The target is an OmpR/PhoB-type domain-containing protein from Streptomyces.

Target sequence: MLVARLRALARRAAAVAPPVLAGSDLSLDVAGRVCRRAGARVELTPREFAVLELLARRAGQAVSKTDLLYHAWPDEAVDPNLVEAHVSALRKKVDAAFHRKSLQTVRGIGYRLVDDRERD

Starting binder: MELTLEEVVEKMIEKVEKEKDDDYLHYSYELDDEWSLEADLTMENGKDAVAFILFIEGSNAFARLVIDLDGDKEEAKEELLEFLEENYENR

All structures here are models, and every effect on binding is a computed estimate that has not been tested in the lab.

## Trial 1

D23->N/E38->H is predicted to strengthen binding greatly. The binder's loop residue D23 only grazes target T105, whereas N23 packs against Q104 and forms a backbone-to-backbone hydrogen bond with T105. On strand 2, E38 gives up a salt bridge to target K92, but H38 packs against that lysine and hydrogen-bonds to S88. Either mutation could account for the gain, and both enter the baseline.

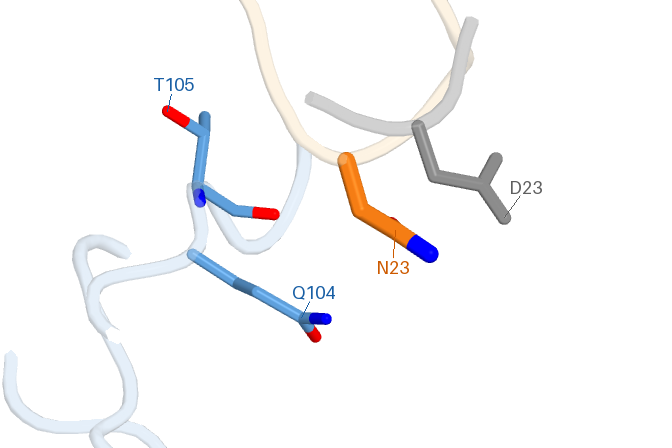
D23->N beside target Q104 and T105, with the old side chain in gray, the new one in orange and target residues in blue. The close-ups each come from a single predicted structure, whose polar contacts are dashed; the description keeps to bonds found in a majority of the models.

## Trial 2

Y24->S ranks lower than the baseline. The binder's loop tyrosine lies against target R91, D95, K101, L103 and Q104 and hydrogen-bonds to D95. Serine reaches only K101, touching it and bonding to its backbone. A new salt bridge from binder D22 to K101 apparently cannot replace the ring's broad contact, and Y24 stays.

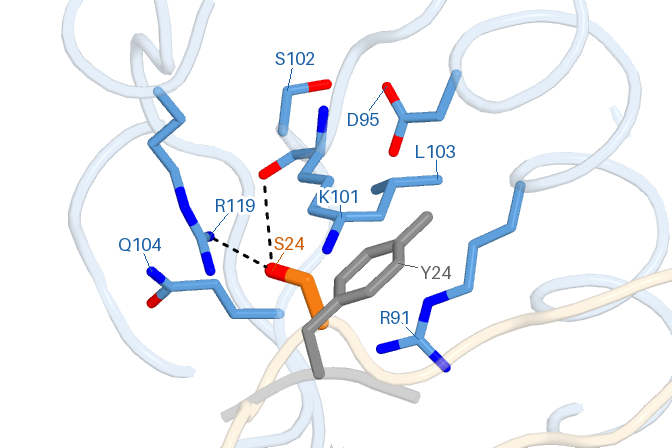
Y24->S among target R91, D95, K101, L103 and Q104.

## Trial 3

With E30->A/I53->K, the modelled interface deteriorates sharply. Alanine removes strand 1's salt bridge to target K92. On strand 3, lysine keeps the isoleucine's contact with target A85 and adds a salt bridge to E84. Elsewhere, binder M43, F55 and S59 lose contacts with target K65, A89 and K93, respectively. The new charge pair does not rescue the design, and neither mutation is kept.

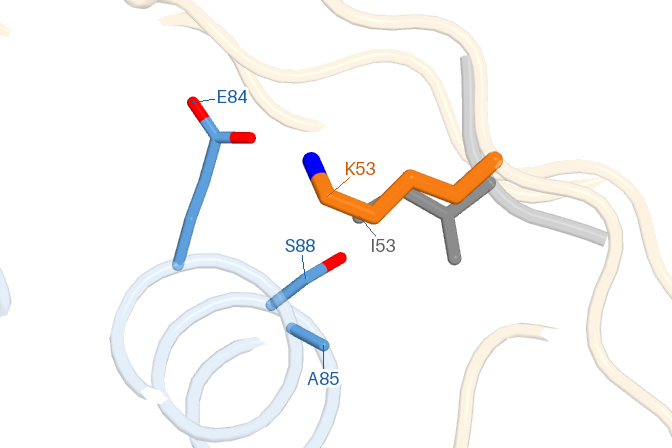
I53->K near target E84, A85 and S88.

## Trial 4

E19->Q leaves the prediction essentially unchanged. Neither side chain at this position in the binder's first helix makes a lasting contact with the target, which probably explains why the charge matters little. A few contacts shift elsewhere, and the baseline keeps E19.

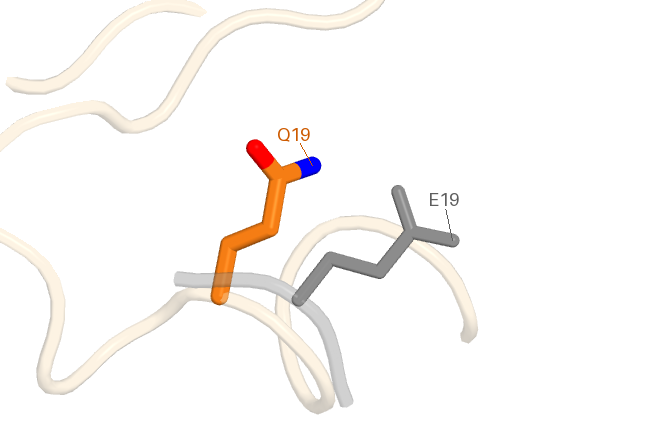
E19->Q, with no target residue close enough to be drawn.

## Trial 5

I53->M ranks level with the baseline. Methionine preserves the packing against target A85 and extends to E84, suggesting that either hydrophobic side chain can cover this spot. Binder S59 loses its hydrogen bonds to target E48 and K93 with no evident net cost. I53 stays.

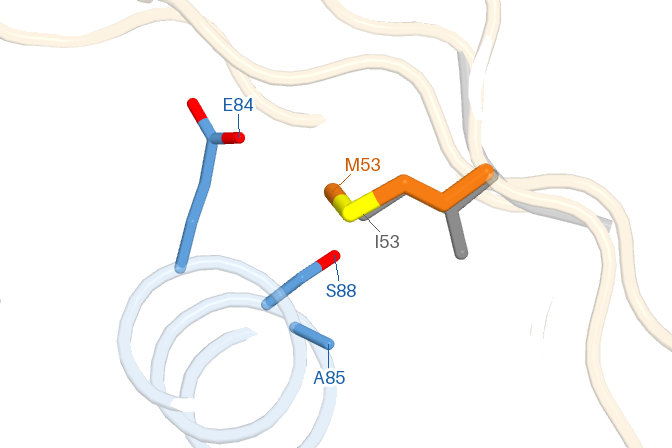
I53->M beside target E84, A85 and S88.

## Trial 6

Y24->L/A51->Y comes out far behind in the prediction. The model cannot place this binder reliably, so its contacts are unknown. Leucine lacks the hydroxyl that bonds to target D95, and tyrosine may be too bulky where strand 3's alanine sits against target E84. Both are dropped.

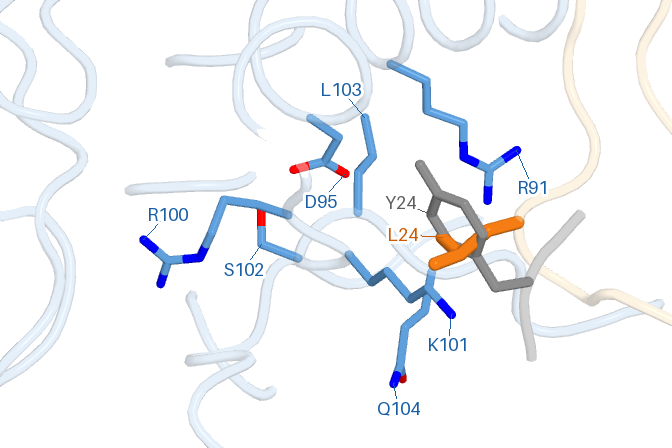
Y24->L with target R91, D95, K101, L103 and Q104.

## Trial 7

H38->Y/S59->F is predicted to weaken binding severely, and no dependable binding mode emerges. In the baseline, H38 engages target S88 and K92, while S59 on strand 4 hydrogen-bonds to target E48 and K93. Larger rings might crowd either site, but their effects cannot be separated. The baseline stands.

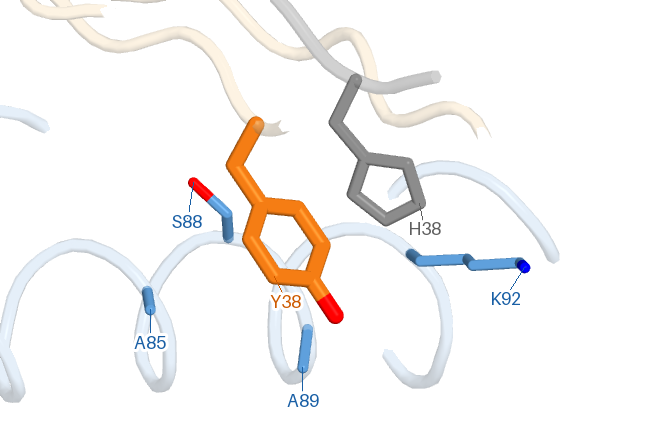
H38->Y near target A85, S88, A89 and K92.

## Trial 8

L25->F/D40->F ranks far lower, with the binder's placement uncertain. L25 on strand 1 only brushes target R91, but D40 on strand 2 forms a salt bridge with it and hydrogen-bonds to S88. Phenylalanine can make neither bond, a plausible cost, although the ring at position 25 may also contribute. Neither is retained.

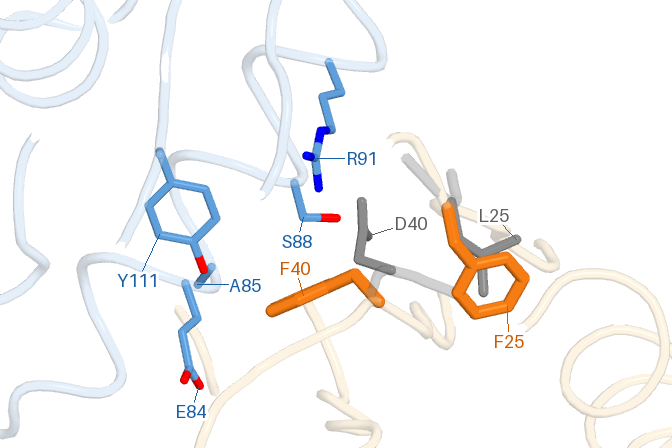
L25->F/D40->F with target E84, A85, S88, R91 and Y111.

## Trial 9

E30->K comes out behind in the prediction. The salt bridge to target K92 disappears, and the new lysine finds no steady partner. Together with the alanine in trial 3, this suggests that a negative charge is useful opposite K92. E30 stays.

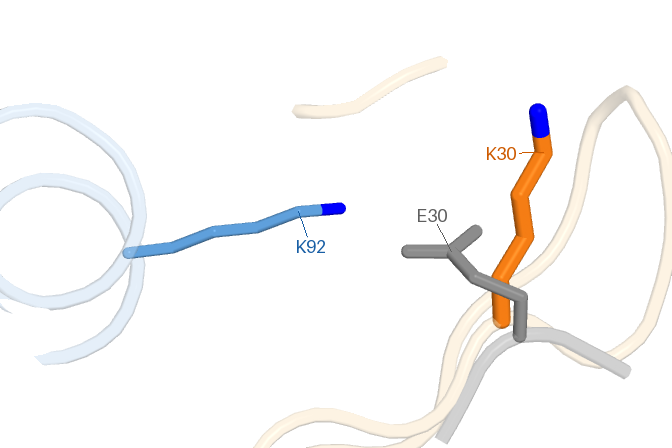
E30->K opposite target K92.

## Trial 10

The modelled interface deteriorates markedly with Y24->Q/S28->E. Glutamine contacts target K101 and Q104 but loses the tyrosine's hold on R91, D95 and L103. On strand 1, E28 packs against target K92, which serine scarcely reached, yet forms no salt bridge, and binder H26 loses contact with that lysine. New bonds from binder K20 and D22 to target R107 and K101, respectively, do not compensate. The pair is discarded.

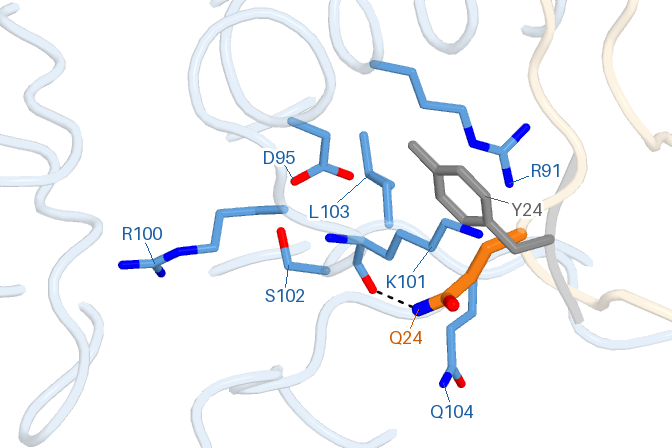
Y24->Q amid target R91, D95, K101, L103 and Q104.

## Trial 11

T42->S is predicted to strengthen binding. In the loop after strand 2, serine keeps the hydrogen bond to target E84 but gives up the threonine's packing against it. Binder M43 also loses a backbone bond to target K65, and binder D48 no longer packs against R107. These losses do not explain the gain, though removing a methyl group may ease the loop's fit. S42 joins the baseline.

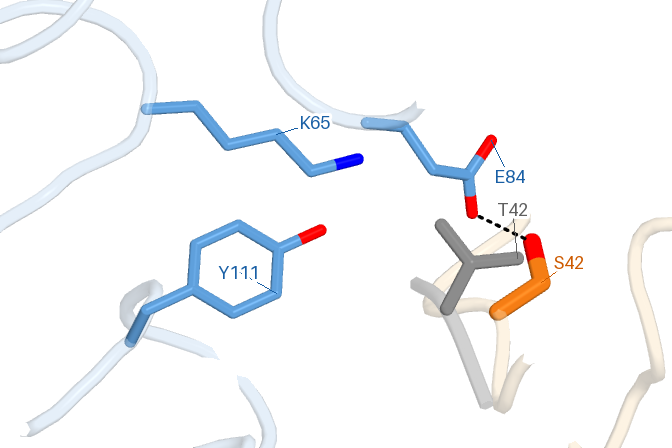
T42->S near target K65, E84 and Y111.

## Trial 12

Y24->S/H26->F ranks lower than the new baseline. On strand 1, phenylalanine keeps the histidine's contacts with target R91 and K92 and adds S88 and A96. S24, however, again reaches only target K101. The result resembles trial 2, suggesting that wider packing at position 26 cannot offset the missing tyrosine. Neither mutation carries forward.

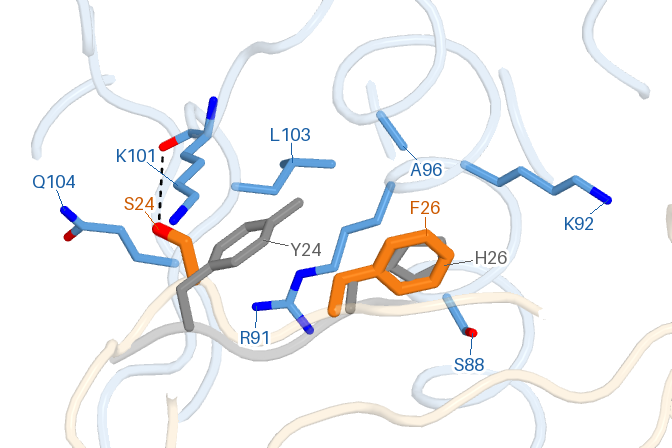
Y24->S/H26->F with target S88, R91, K92, A96, K101, L103 and Q104.

## Trial 13

A61->L makes no clear difference to predicted binding. Leucine on strand 4 packs against target A85, which alanine hardly reached. Meanwhile, binder F55 loses target A89, binder S59 loses its bond to K93, and small gains appear elsewhere. The changes may simply cancel, and A61 stays.

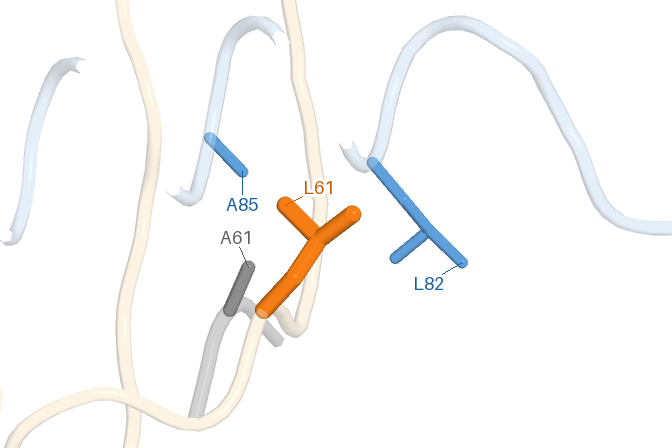
A61->L beside target L82 and A85.

## Trial 14

H26->D/M43->W comes out well behind in the prediction, by a large margin. Tryptophan expands the loop methionine's contact with target T105 to include K65 and R107 through G110. Aspartate, though, loses the histidine's packing on target R91 and K92, and binder D40 lets go of S88. The loss may reflect the missing ring at 26, excess bulk at 43, or both. Both are dropped.

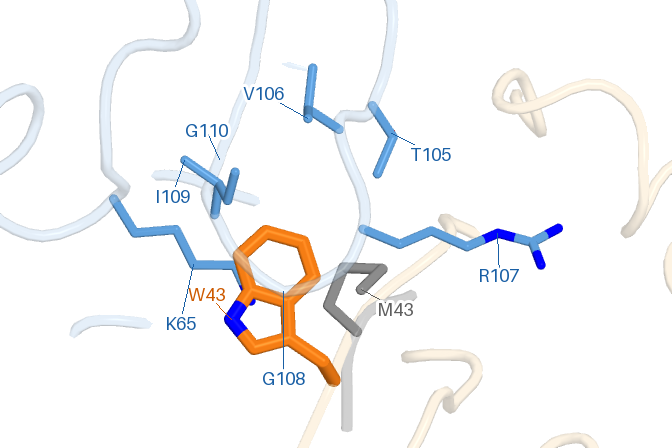
M43->W against target K65, T105, R107, G108, I109 and G110.

## Trial 15

H26->E/S59->D is predicted to weaken binding greatly. E26 touches target R91 but not K92, and forms no salt bridge with either. D59 loses the serine's bonds to target E48 and K93, possibly repelled by the glutamate. Binder H38 also loses K92, and binder D40 trades target S88 for Y111. As in trial 14, an acid at position 26 accompanies looser contact with this target helix, although neither trial isolates it. The baseline is unchanged.

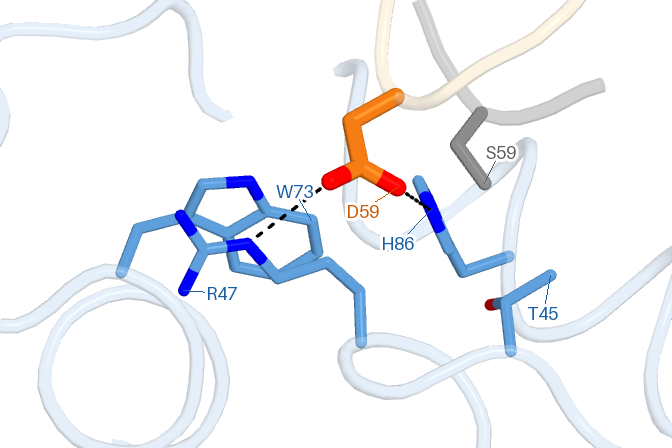
S59->D near target T45, R47, W73 and H86, with the old binder laid onto the new pose.

## Trial 16

Y24->E/H38->Q ranks far lower and yields no trustworthy placement. Glutamate removes the tyrosine ring and could put a negative charge near target D95. Glutamine can still hydrogen-bond, but may not reproduce the histidine's fit against target S88 and K92. Neither is adopted.

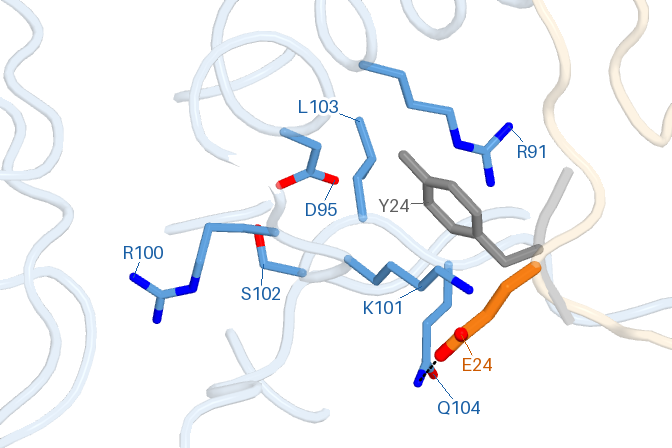
Y24->E with target R91, D95, K101, L103 and Q104.

## Trial 17

M43->R/F55->K falls far behind in the prediction, again without a reliable docked structure. In the baseline, M43 rests on target T105, and F55 on strand 3 covers target A85, S88 and A89. Lysine seems a poor match for that largely nonpolar patch, and arginine could be repelled by target K65 or R107. Both are set aside.

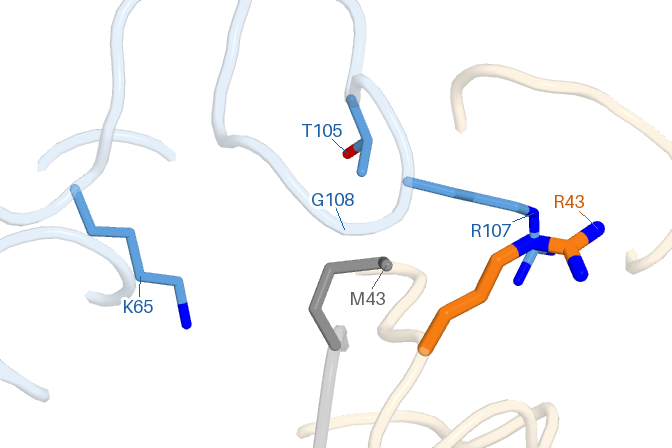
M43->R near target K65, T105, R107 and G108, with the variant laid onto the earlier design's pose.

## Trial 18

H26->F/I53->M ranks about even with the baseline. F26 again spreads across target S88, R91, K92 and A96, M53 keeps the contact with A85, and binder F55 loses A89. Since I53->M alone was neutral in trial 5, phenylalanine at 26 appears tolerated without offering an advantage. The baseline keeps H26 and I53.

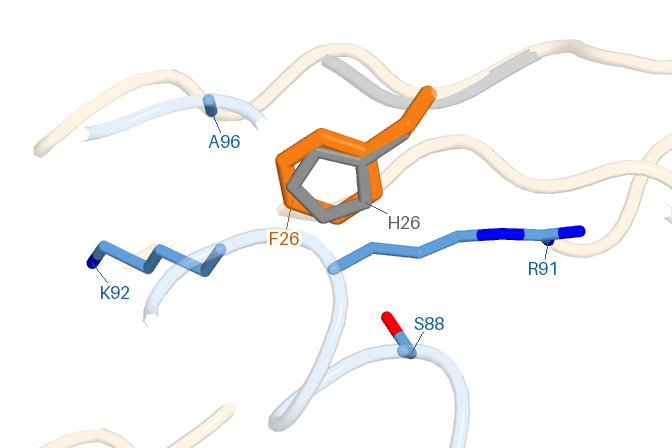
H26->F against target S88, R91, K92 and A96.

## Trial 19

With Y24->Q alone, the modelled interface deteriorates sharply. Glutamine touches target Q104 and bonds to the T105 backbone, but loses R91, D95, K101 and L103. The binder shifts, gaining contacts with target R107 while H26, D40 and L41 lose their packing on target K92, S88 and T105, respectively. The tyrosine thus appears to help seat the binder, and its loss could be enough to explain trial 10. Y24 stays.

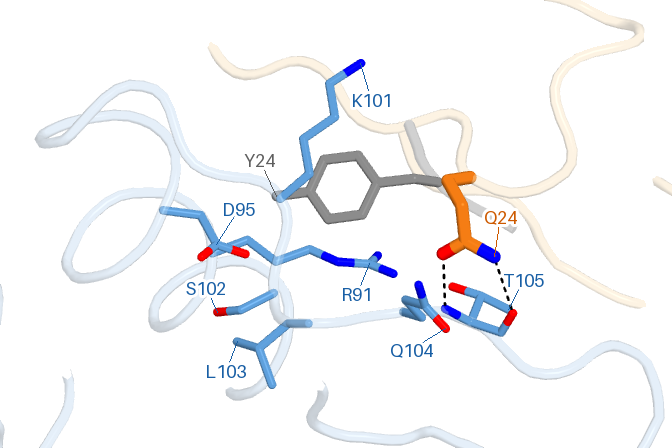
Y24->Q among target R91, D95, K101, L103, Q104 and T105.

## What the predictions favor

The best design is the baseline from trial 11, carrying D23->N/E38->H/T42->S. It ranks far above the starting binder, and its interface is modelled with confidence.

Final binder: MELTLEEVVEKMIEKVEKEKDDNYLHYSYELDDEWSLHADLSMENGKDAVAFILFIEGSNAFARLVIDLDGDKEEAKEELLEFLEENYENR

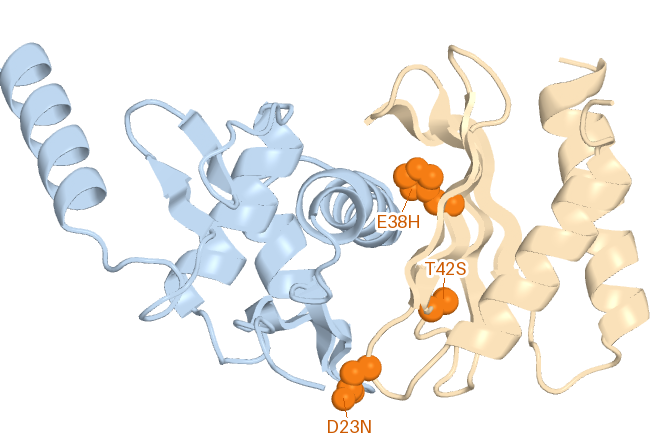
The final complex, with the target in pale blue, the binder in pale orange and the side chains that differ from the start as orange spheres.

The predictions favor a binder sheet laid across the target helix running from E84 to A96, with loops reaching Q104, T105 and R107. The best-supported anchor is binder Y24, whose ring spans the site between that helix and the following strand and whose hydroxyl bonds to target D95. Every design that replaces it ranks lower. Next to it, N23 pairs with the target's T105 backbone, a feature favored jointly with H38 against target S88 and K92.

Along the helix, the models favor acids at binder positions 30 and 40, paired with target K92 and R91, and a histidine or phenylalanine ring at 26. Target A85 and A89 are covered by hydrophobic side chains, with isoleucine or methionine at binder position 53 and phenylalanine at 55. Near target E84, serine is preferred to threonine at binder position 42, and binder R64 supplies a salt bridge, as binder D48 does for target R107. Those last two positions were not varied.

The clearest things to avoid are losing Y24 and reversing the charge at 30. Acids at 26 or 59, lysine at 53 or 55, arginine at 43, and large aromatics at 25, 38, 40, 43, 51 or 59 are also suspect, but each appears only alongside another mutation. Extra contact alone, as with L61 or F26, brings no predicted gain.